# Design review: a minibinder against UPF0102 protein DRI91_06345

The starting design was an 84-residue helical minibinder, modelled against UPF0102 protein DRI91_06345 from Aquificota. Every structure and binding outcome here was computed, and none was measured.

Target sequence: MPPGSTKRPSSSTVPAPSIGGPLEGSPKRSEMSETRPLGKKGEDLAVSLLKEKGYKIRERNFYTRWGEIDIVAEKGGCLHLVEVRTVTRGGLLDPREALSRKKQDHLWRAVQIYLKKTGWKGDYSVDFIAIEWDENRPRIHHFHQVLEGYWG

Starting binder sequence: MPLSKAEVRRLKRVMQEAADVLVGNPDKDDESFSKFREAEAAIQEAFRSGKYSLEQLIEMFQEILKREKILSEEEIEEAMRKAQ

In silico complex, binder last:
């Protein structure tokens, strides 16, 4: 049973589209859950939010030996490289606290590999989307430019 | 004096080419990546201060990369050439 606590800062909340049911971060999957893992549902919600906000989704689940990028999207000539996390009730929504230094370094490496591989020359932003589950309804928080080294 | 838009693009290109050289070298370790991110942050802070010319910022960046042994002199030269 995943732990639950509630903290609901509300900077960018949108209704979740109808997809599968929720799942909080947890161990090896048991067959007790009839829905997709919570992380996958969170990622699907994040994609839907981004599309509703006018982002073009370029790619999902870009893997490297150093780490992965959950969603790559583009809006207004700017590339958005997005980490998606499910946070428990009362969990850390602030990306500076929610992303360990090691995770930040791994994400940074994956971003650099993506930029090199694709030859992207424009502006980019590394973003964090937190999916906060409260019983049956997710709240989605989108934070921009969450890694040090951003140019402003 | 603030950098022009062209100078900002030049600085960004220099730093991006150095990042590309770093991530393309399989011998680099976690410490090298962490130190590179610290170097980027230092240059970005210096840039935001408005106190330094483009040449000064590039020179500061190269000095940090050498001093911290993040990139070899040859790797730095490669990055500079690619950034032209």
């Amino acid at each position: 049973m995943p732990p639950g606590s509630t903290k609901r800062p509300s900077s960018s909340t949108v209704p979740a589209p109808s997809i599968g049911g929720p799942l909080e971060g947890s161990p090896k999957r048991s067959e007790m859950s009839e829905t997709r893992p919570l992380g996958k549902k969170g990622e699907d919600l994040a994609v839907s939010l981004l599309k509703e906000k006018g982002y073009k989704i370029r790619e999902r689940n870009f893997y490297t030996r150093w780490g992965e990028i959950d969603i790559v999207a583009e809006k207004g000539g700017c590339l958005h490289l997005v980490e998606v996390r499910t946070v428990t009730r009362g969990g850390l929504l602030d990306p500076r606290e929610a992303l360990s230094r090691k995770k930040q370094d791994h994400l940074w490496r994956a971003v650099q590999i993506y930029l090199k591989k694709t030859g992207w020359k424009g502006d980019y932003s590394v973003d964090f989307i937190a999916i906060e589950w409260d019983e049956n309804r997710p709240r989605i928080h989108h934070f921009h430019q969450v890694l040090e080294g951003y140019w402003g | 004096m603030p950098l022009s838009k062209a100078e900002v693009r030049r600085l960004k290109r220099v730093m991006q080419e150095a990042a590309d050289v770093l991530v393309g070298n399989p011998d680099k370790d976690d410490e090298s990546f962490s130190k590179f991110r610290e170097a980027e942050a230092a240059i970005q802070e210096a840039f935001r201060s408005g106190k330094y010319s483009l040449e000064q910022l590039i020179e500061m960046f190269q000095e940090i990369l050498k001093r911290e042994k993040i990139l070899s002199e040859e790797e730095i030269e490669e990055a500079m050439r690619k950034a032209q």

The binder met the target with its first two helices. Binder residues A19, L22, F33 and F36 gathered around W108 on a target helix, while L11, K12, M15, Q44 and F47 lay against the target's loop residue W151. Binder Q16 hydrogen-bonded to target Q112, and D30, R37 and E38 formed salt bridges with target R109, D105 and R101, respectively.

Each mutant was built on and compared with the template, meaning the best design at that point.

## 1. A19->I and V23->Q

In binder helix 1, A19 rested on target W108 and V23 on target Q112. Swapping both was predicted to be a major setback.

No reliable pose emerged, so the new contacts were unknown. Isoleucine may have crowded a space suited to alanine, or glutamine may have spoiled valine's nonpolar fit.

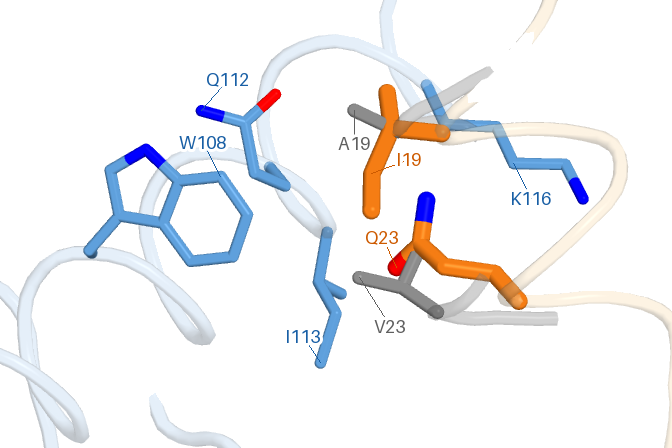
A19->I and V23->Q near target W108, Q112, I113 and K116, with old side chains gray, new ones orange and target residues blue. Dashes in these pictures mark polar contacts in a single prediction; the text follows the consensus of the predictions, so the two can differ.

## 2. D20->L

D20, in binder helix 1, only grazed target Q112 and K116. With leucine there, predicted binding appeared enhanced.

The pose shifted, and L20 settled against target L115 and K116. A neighboring leucine and the hydrocarbon stem of a lysine probably suited a nonpolar partner better than a short carboxylate. This mutant became the template.

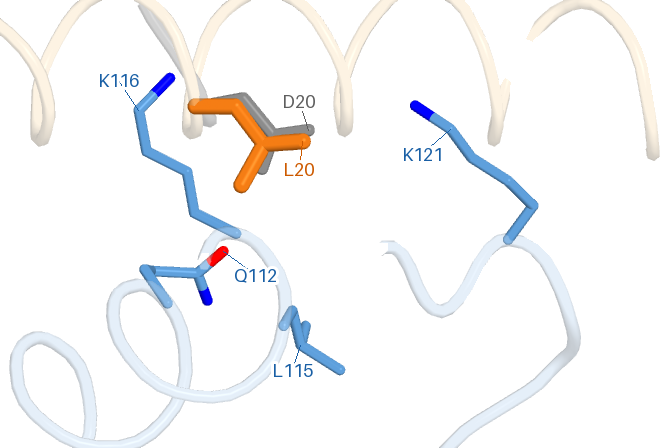
D20->L near target Q112, L115, K116 and K121, with the old binder laid onto the new pose.

## 3. E17->Q

E17, in binder helix 1, formed a salt bridge with target K121. For the glutamine mutant, the computed strength of binding held about level.

Q17 found no lasting partner, while binder A19 gained contact with target Q112. The salt bridge may have been worth little, as is common for exposed charge pairs. The swap was not adopted here.

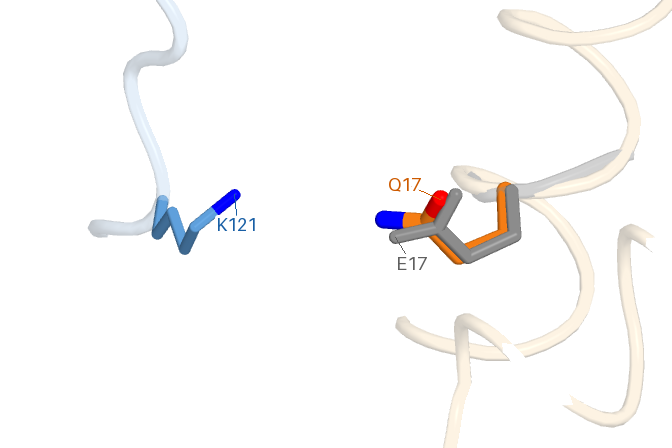
E17->Q beside target K121.

## 4. M15->F and Q44->L

M15 in binder helix 1 and Q44 in helix 2 both touched target W151, and Q44 also hydrogen-bonded to the backbone of target G149. This mutant was predicted to be a weaker binder than the template.

Both new residues still reached W151, but leucine could not make the backbone bond. The pose shifted, and binder Q16 lost its hydrogen bonds to target Q112 and Y124. Either swap could have disturbed this polar network.

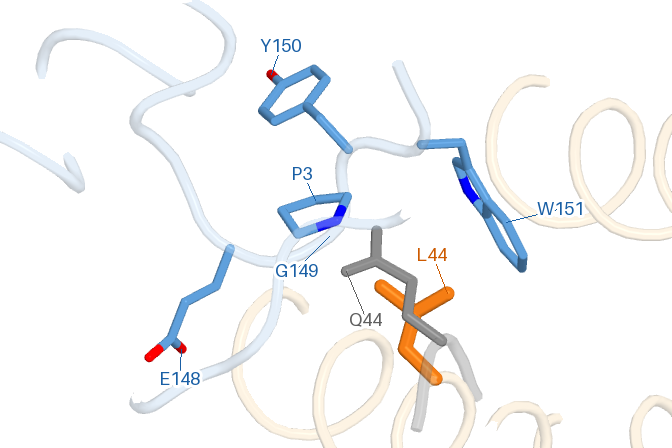
Q44->L beside target E148, G149, Y150 and W151.

## 5. G24->E and Q44->E

Binder G24, in helix 1, brushed target K116, and Q44 held the target's G149 backbone and W151. The computed effect of two glutamates was strongly unfavorable for binding.

E24 lay against K116, and E44 kept only the W151 contact. As the pose moved, binder Q16 traded its bonds to target Q112 and Y124 for one to the backbone of target W120. Glutamate lacks glutamine's side-chain hydrogen-bond donor, which could explain the lost G149 bond, though G24->E may have shared the blame.

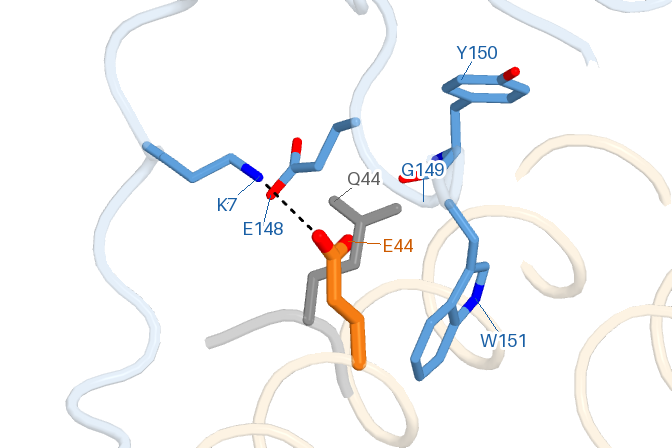
Q44->E beside target E148, G149, Y150 and W151.

## 6. E17->Q and A41->Q

Binder E17 still paired with target K121, while A41, in helix 2, had no stable contact. The mutant was predicted to outbind the template.

The pose shifted and binder A19 gained contact with target Q112, but neither glutamine held the target steadily. Since E17->Q alone had been neutral, A41->Q seemed to make the difference, at least in its company. The contacts did not explain why. Both swaps were carried forward.

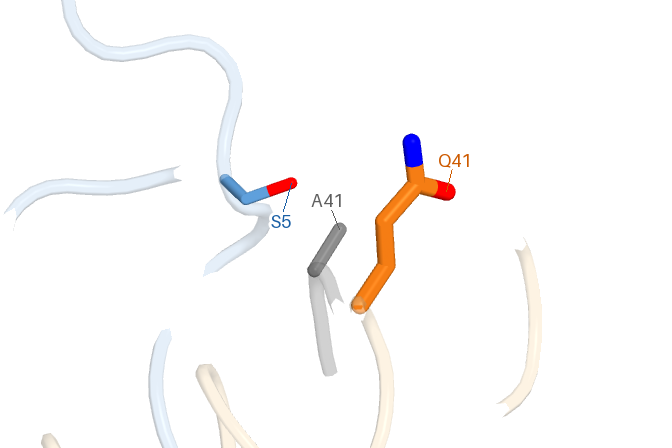
A41->Q with target S5.

## 7. F47->W

F47, in binder helix 2, sat against target W151. Tryptophan at this position was modelled as a setback.

W47 left W151 and only skimmed target Y150, and in the shifted pose binder Q16 no longer packed against target Y124. The larger ring probably did not fit where phenylalanine had.

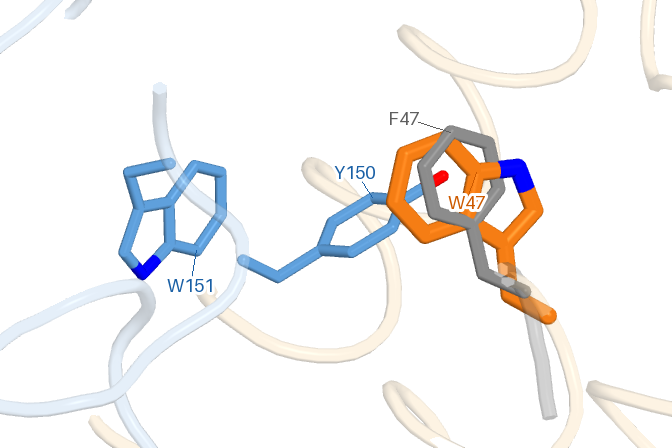
F47->W beside target Y150 and W151.

## 8. Q16->E and E45->D

Q16, in binder helix 1, hydrogen-bonded to target Q112 and Y124, whereas E45 in helix 2 had no regular partner. With these swaps, predicted binding appeared sharply diminished.

The pose moved, and neither new residue kept a target contact. Replacing the neutral amide at 16 with a charge was the likelier cause, although aspartate could also have weakened helix 2.

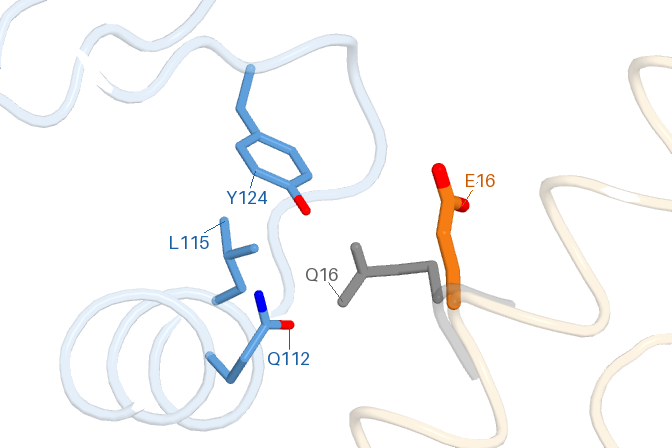
Q16->E near target Q112, L115 and Y124.

## 9. Q16->F and R37->K

Binder Q16 bridged target Q112 and Y124. R37, in helix 2, formed a salt bridge with target D105 and lay along Q104 and W108, close to the like-charged R101. For this mutant, the expected strength of binding shrank greatly.

The model gave no trustworthy pose. Phenylalanine could not supply glutamine's hydrogen bonds, and lysine kept the charge but not arginine's broad, flat tip. Either loss might have been enough.

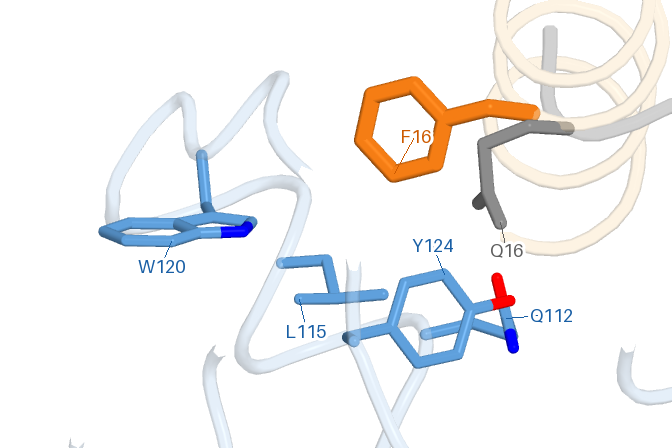
Q16->F near target Q112, L115, W120 and Y124.

## 10. A19->S and V23->L

Binder A19 now touched both W108 and Q112 of the target, and V23 touched Q112. The mutant was computed to be a far weaker binder than the template.

Its placement was too uncertain to read. Together with mutant 1, this suggested a snug nonpolar patch sensitive to added bulk or polarity, although neither position was changed alone.

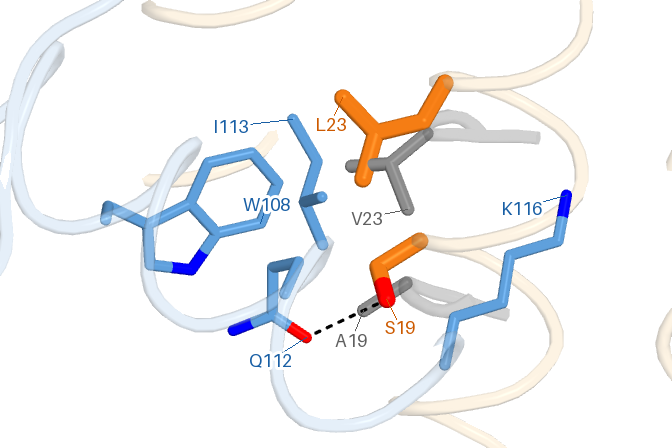
A19->S and V23->L near target W108, Q112, I113 and K116.

## 11. F36->M and K51->A

F36, in binder helix 2, leaned on target W108, and the binder's loop residue K51 had no consistent contact. The predicted effect was highly unfavorable for binding.

M36 still reached W108, and A51 remained unengaged. The shifted pose even moved binder R37 away from the like charge of target R101. A flexible methionine may have supported W108 less well than a rigid ring, but an effect of K51->A could not be excluded.

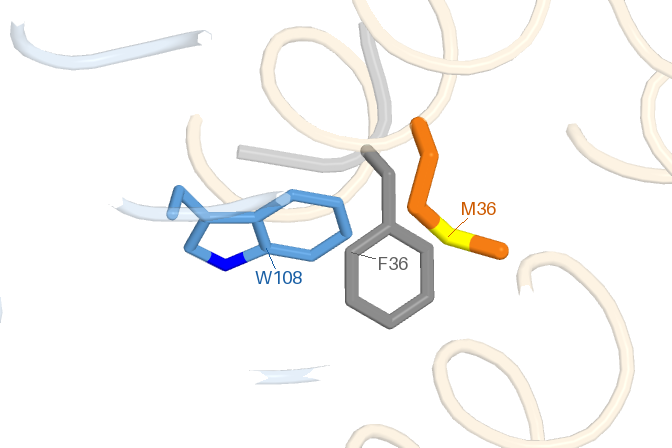
F36->M beside target W108.

## 12. G24->Y and Q44->A

Binder G24 lay at the edge of target K116, and Q44 engaged target G149 and W151. The mutant was predicted to underperform the template by a wide margin.

Y24 rested on K116, and A44 retained only W151. The pose shifted, breaking the bond from binder Q16 to target Q112 and parting binder F33 from target W108. Every Q44 mutant had lost both the G149 bond and that Q16 bond, suggesting that Q44 helped hold this pose, though each carried a second swap.

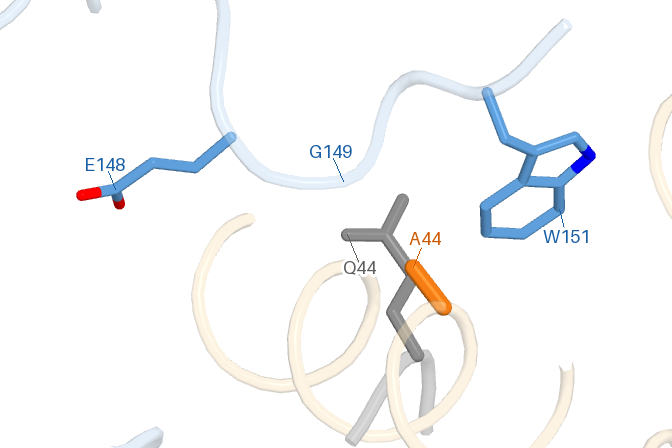
Q44->A beside target E148, G149 and W151.

## 13. D30->W

D30, in binder helix 2, formed a salt bridge with target R109. In the prediction, tryptophan was a setback.

W30 spread across target W66, H106 and R109 as the pose shifted. The broader contact apparently did not repay the lost charge pairing.

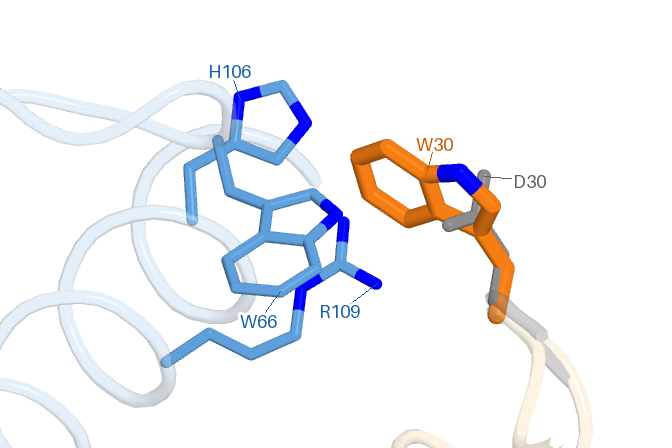
D30->W beside target W66, H106 and R109.

## 14. R37->V and A46->I

In binder helix 2, R37 paired with target D105 and touched Q104 and W108, while A46 made no persistent contact. With these swaps, modelled binding appeared greatly diminished.

No dependable pose was found. Valine had neither the reach nor the charge to pair with D105, and two beta-branched residues may also have strained the helix.

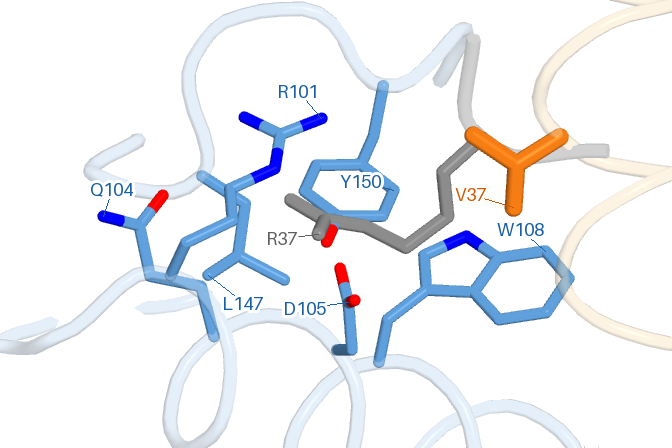
R37->V near target R101, Q104, D105 and W108.

## 15. F33->H and E45->A

In binder helix 2, F33 lay against target W108 and R109, and E45 had no steady partner. The predicted strength of binding fell steeply for this mutant.

H33 kept both contacts and added a hydrogen bond to R109, while A45 stayed unengaged, so the contacts did not explain the drop. A smaller, more polar ring may have covered W108 less well, but E45->A was not tested separately.

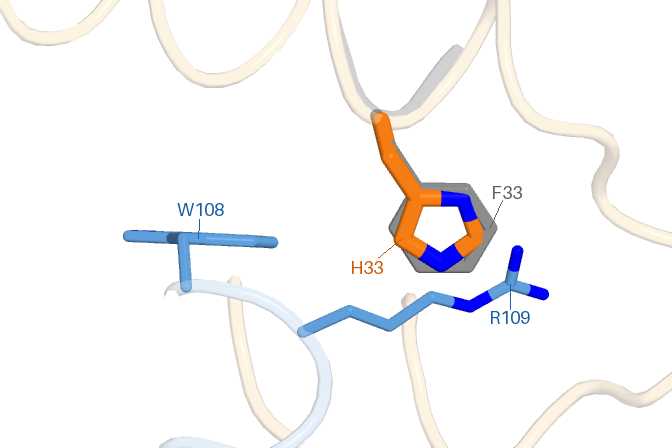
F33->H beside target W108 and R109.

## 16. E40->L and R48->K

In binder helix 2, E40 hydrogen-bonded to target W108, and R48 had only glancing contact with target G149 and Y150. This mutant was predicted to be a stronger binder than the template.

The binder adopted a different pose, with L40 against Y150 and K48 making no steady contact. Leucine plausibly suited this aromatic surface better than a carboxylate, though the credit belonged to the pair. Both swaps entered the template.

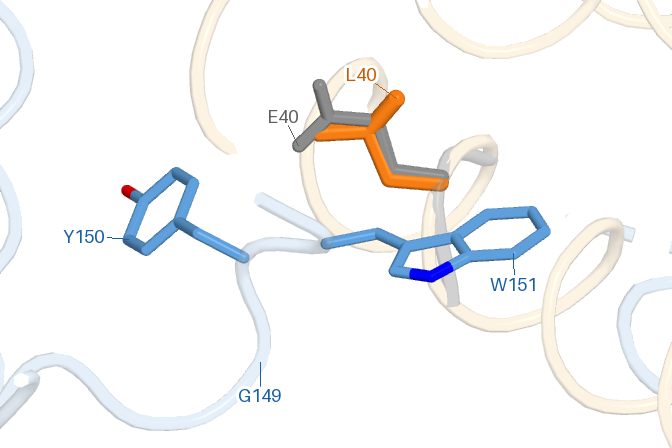
E40->L near target G149, Y150 and W151, with the old binder laid onto the new pose.

## 17. A42->Y

A42, in binder helix 2, had no stable target contact. The computed effect of tyrosine was roughly neutral for binding.

The pose shifted, but Y42 found no lasting partner either, so the position probably lay outside the working interface. The template was unchanged.

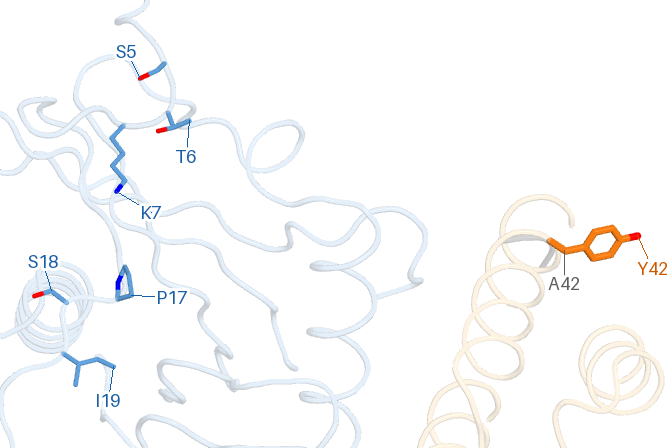
A42->Y with target S5, T6, K7, P17, S18 and I19.

## The final design and what the target wants

The best design was mutant 16, carrying E17->Q, D20->L, E40->L, A41->Q and R48->K. It was predicted to bind far better than the start, with a confidently modelled interface.

Final binder sequence: MPLSKAEVRRLKRVMQQAALVLVGNPDKDDESFSKFREALQAIQEAFKSGKYSLEQLIEMFQEILKREKILSEEEIEEAMRKAQ

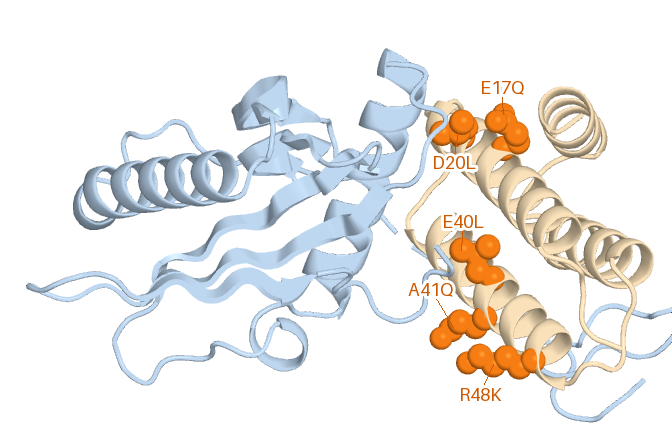
The whole final complex, with the target pale blue, the binder pale orange and side chains that differ from the start as orange spheres.

Along the target helix, the predictions favored closely fitted nonpolar side chains: binder A19, F33 and F36 around target W108, V23 against target Q112, I113 and K116, and L20 on target L115 and K116. At the target's terminal loop, they favored binder L40 on Y150 and Q41 by G149, with L11, K12, M15, Q44 and F47 around W151. Q44 no longer made its backbone bond in the final pose, so that bond was apparently not essential.

The favored polar anchors were a neutral amide at binder 16 for target Q112 and Y124, an acid at 30 for target R109, and arginine at 37 for target D105. The salt bridge to target K121 was dispensable.

The predictions argued against tryptophan at binder 30 or 47. More tentatively, because the swaps came in pairs, they discouraged bulk or polarity at 19 and 23, larger residues at 24, and replacing Q16, F33, F36, R37 or Q44. Overall, they favored leucines at the nonpolar edges of the site, with the snug center and polar anchors left intact.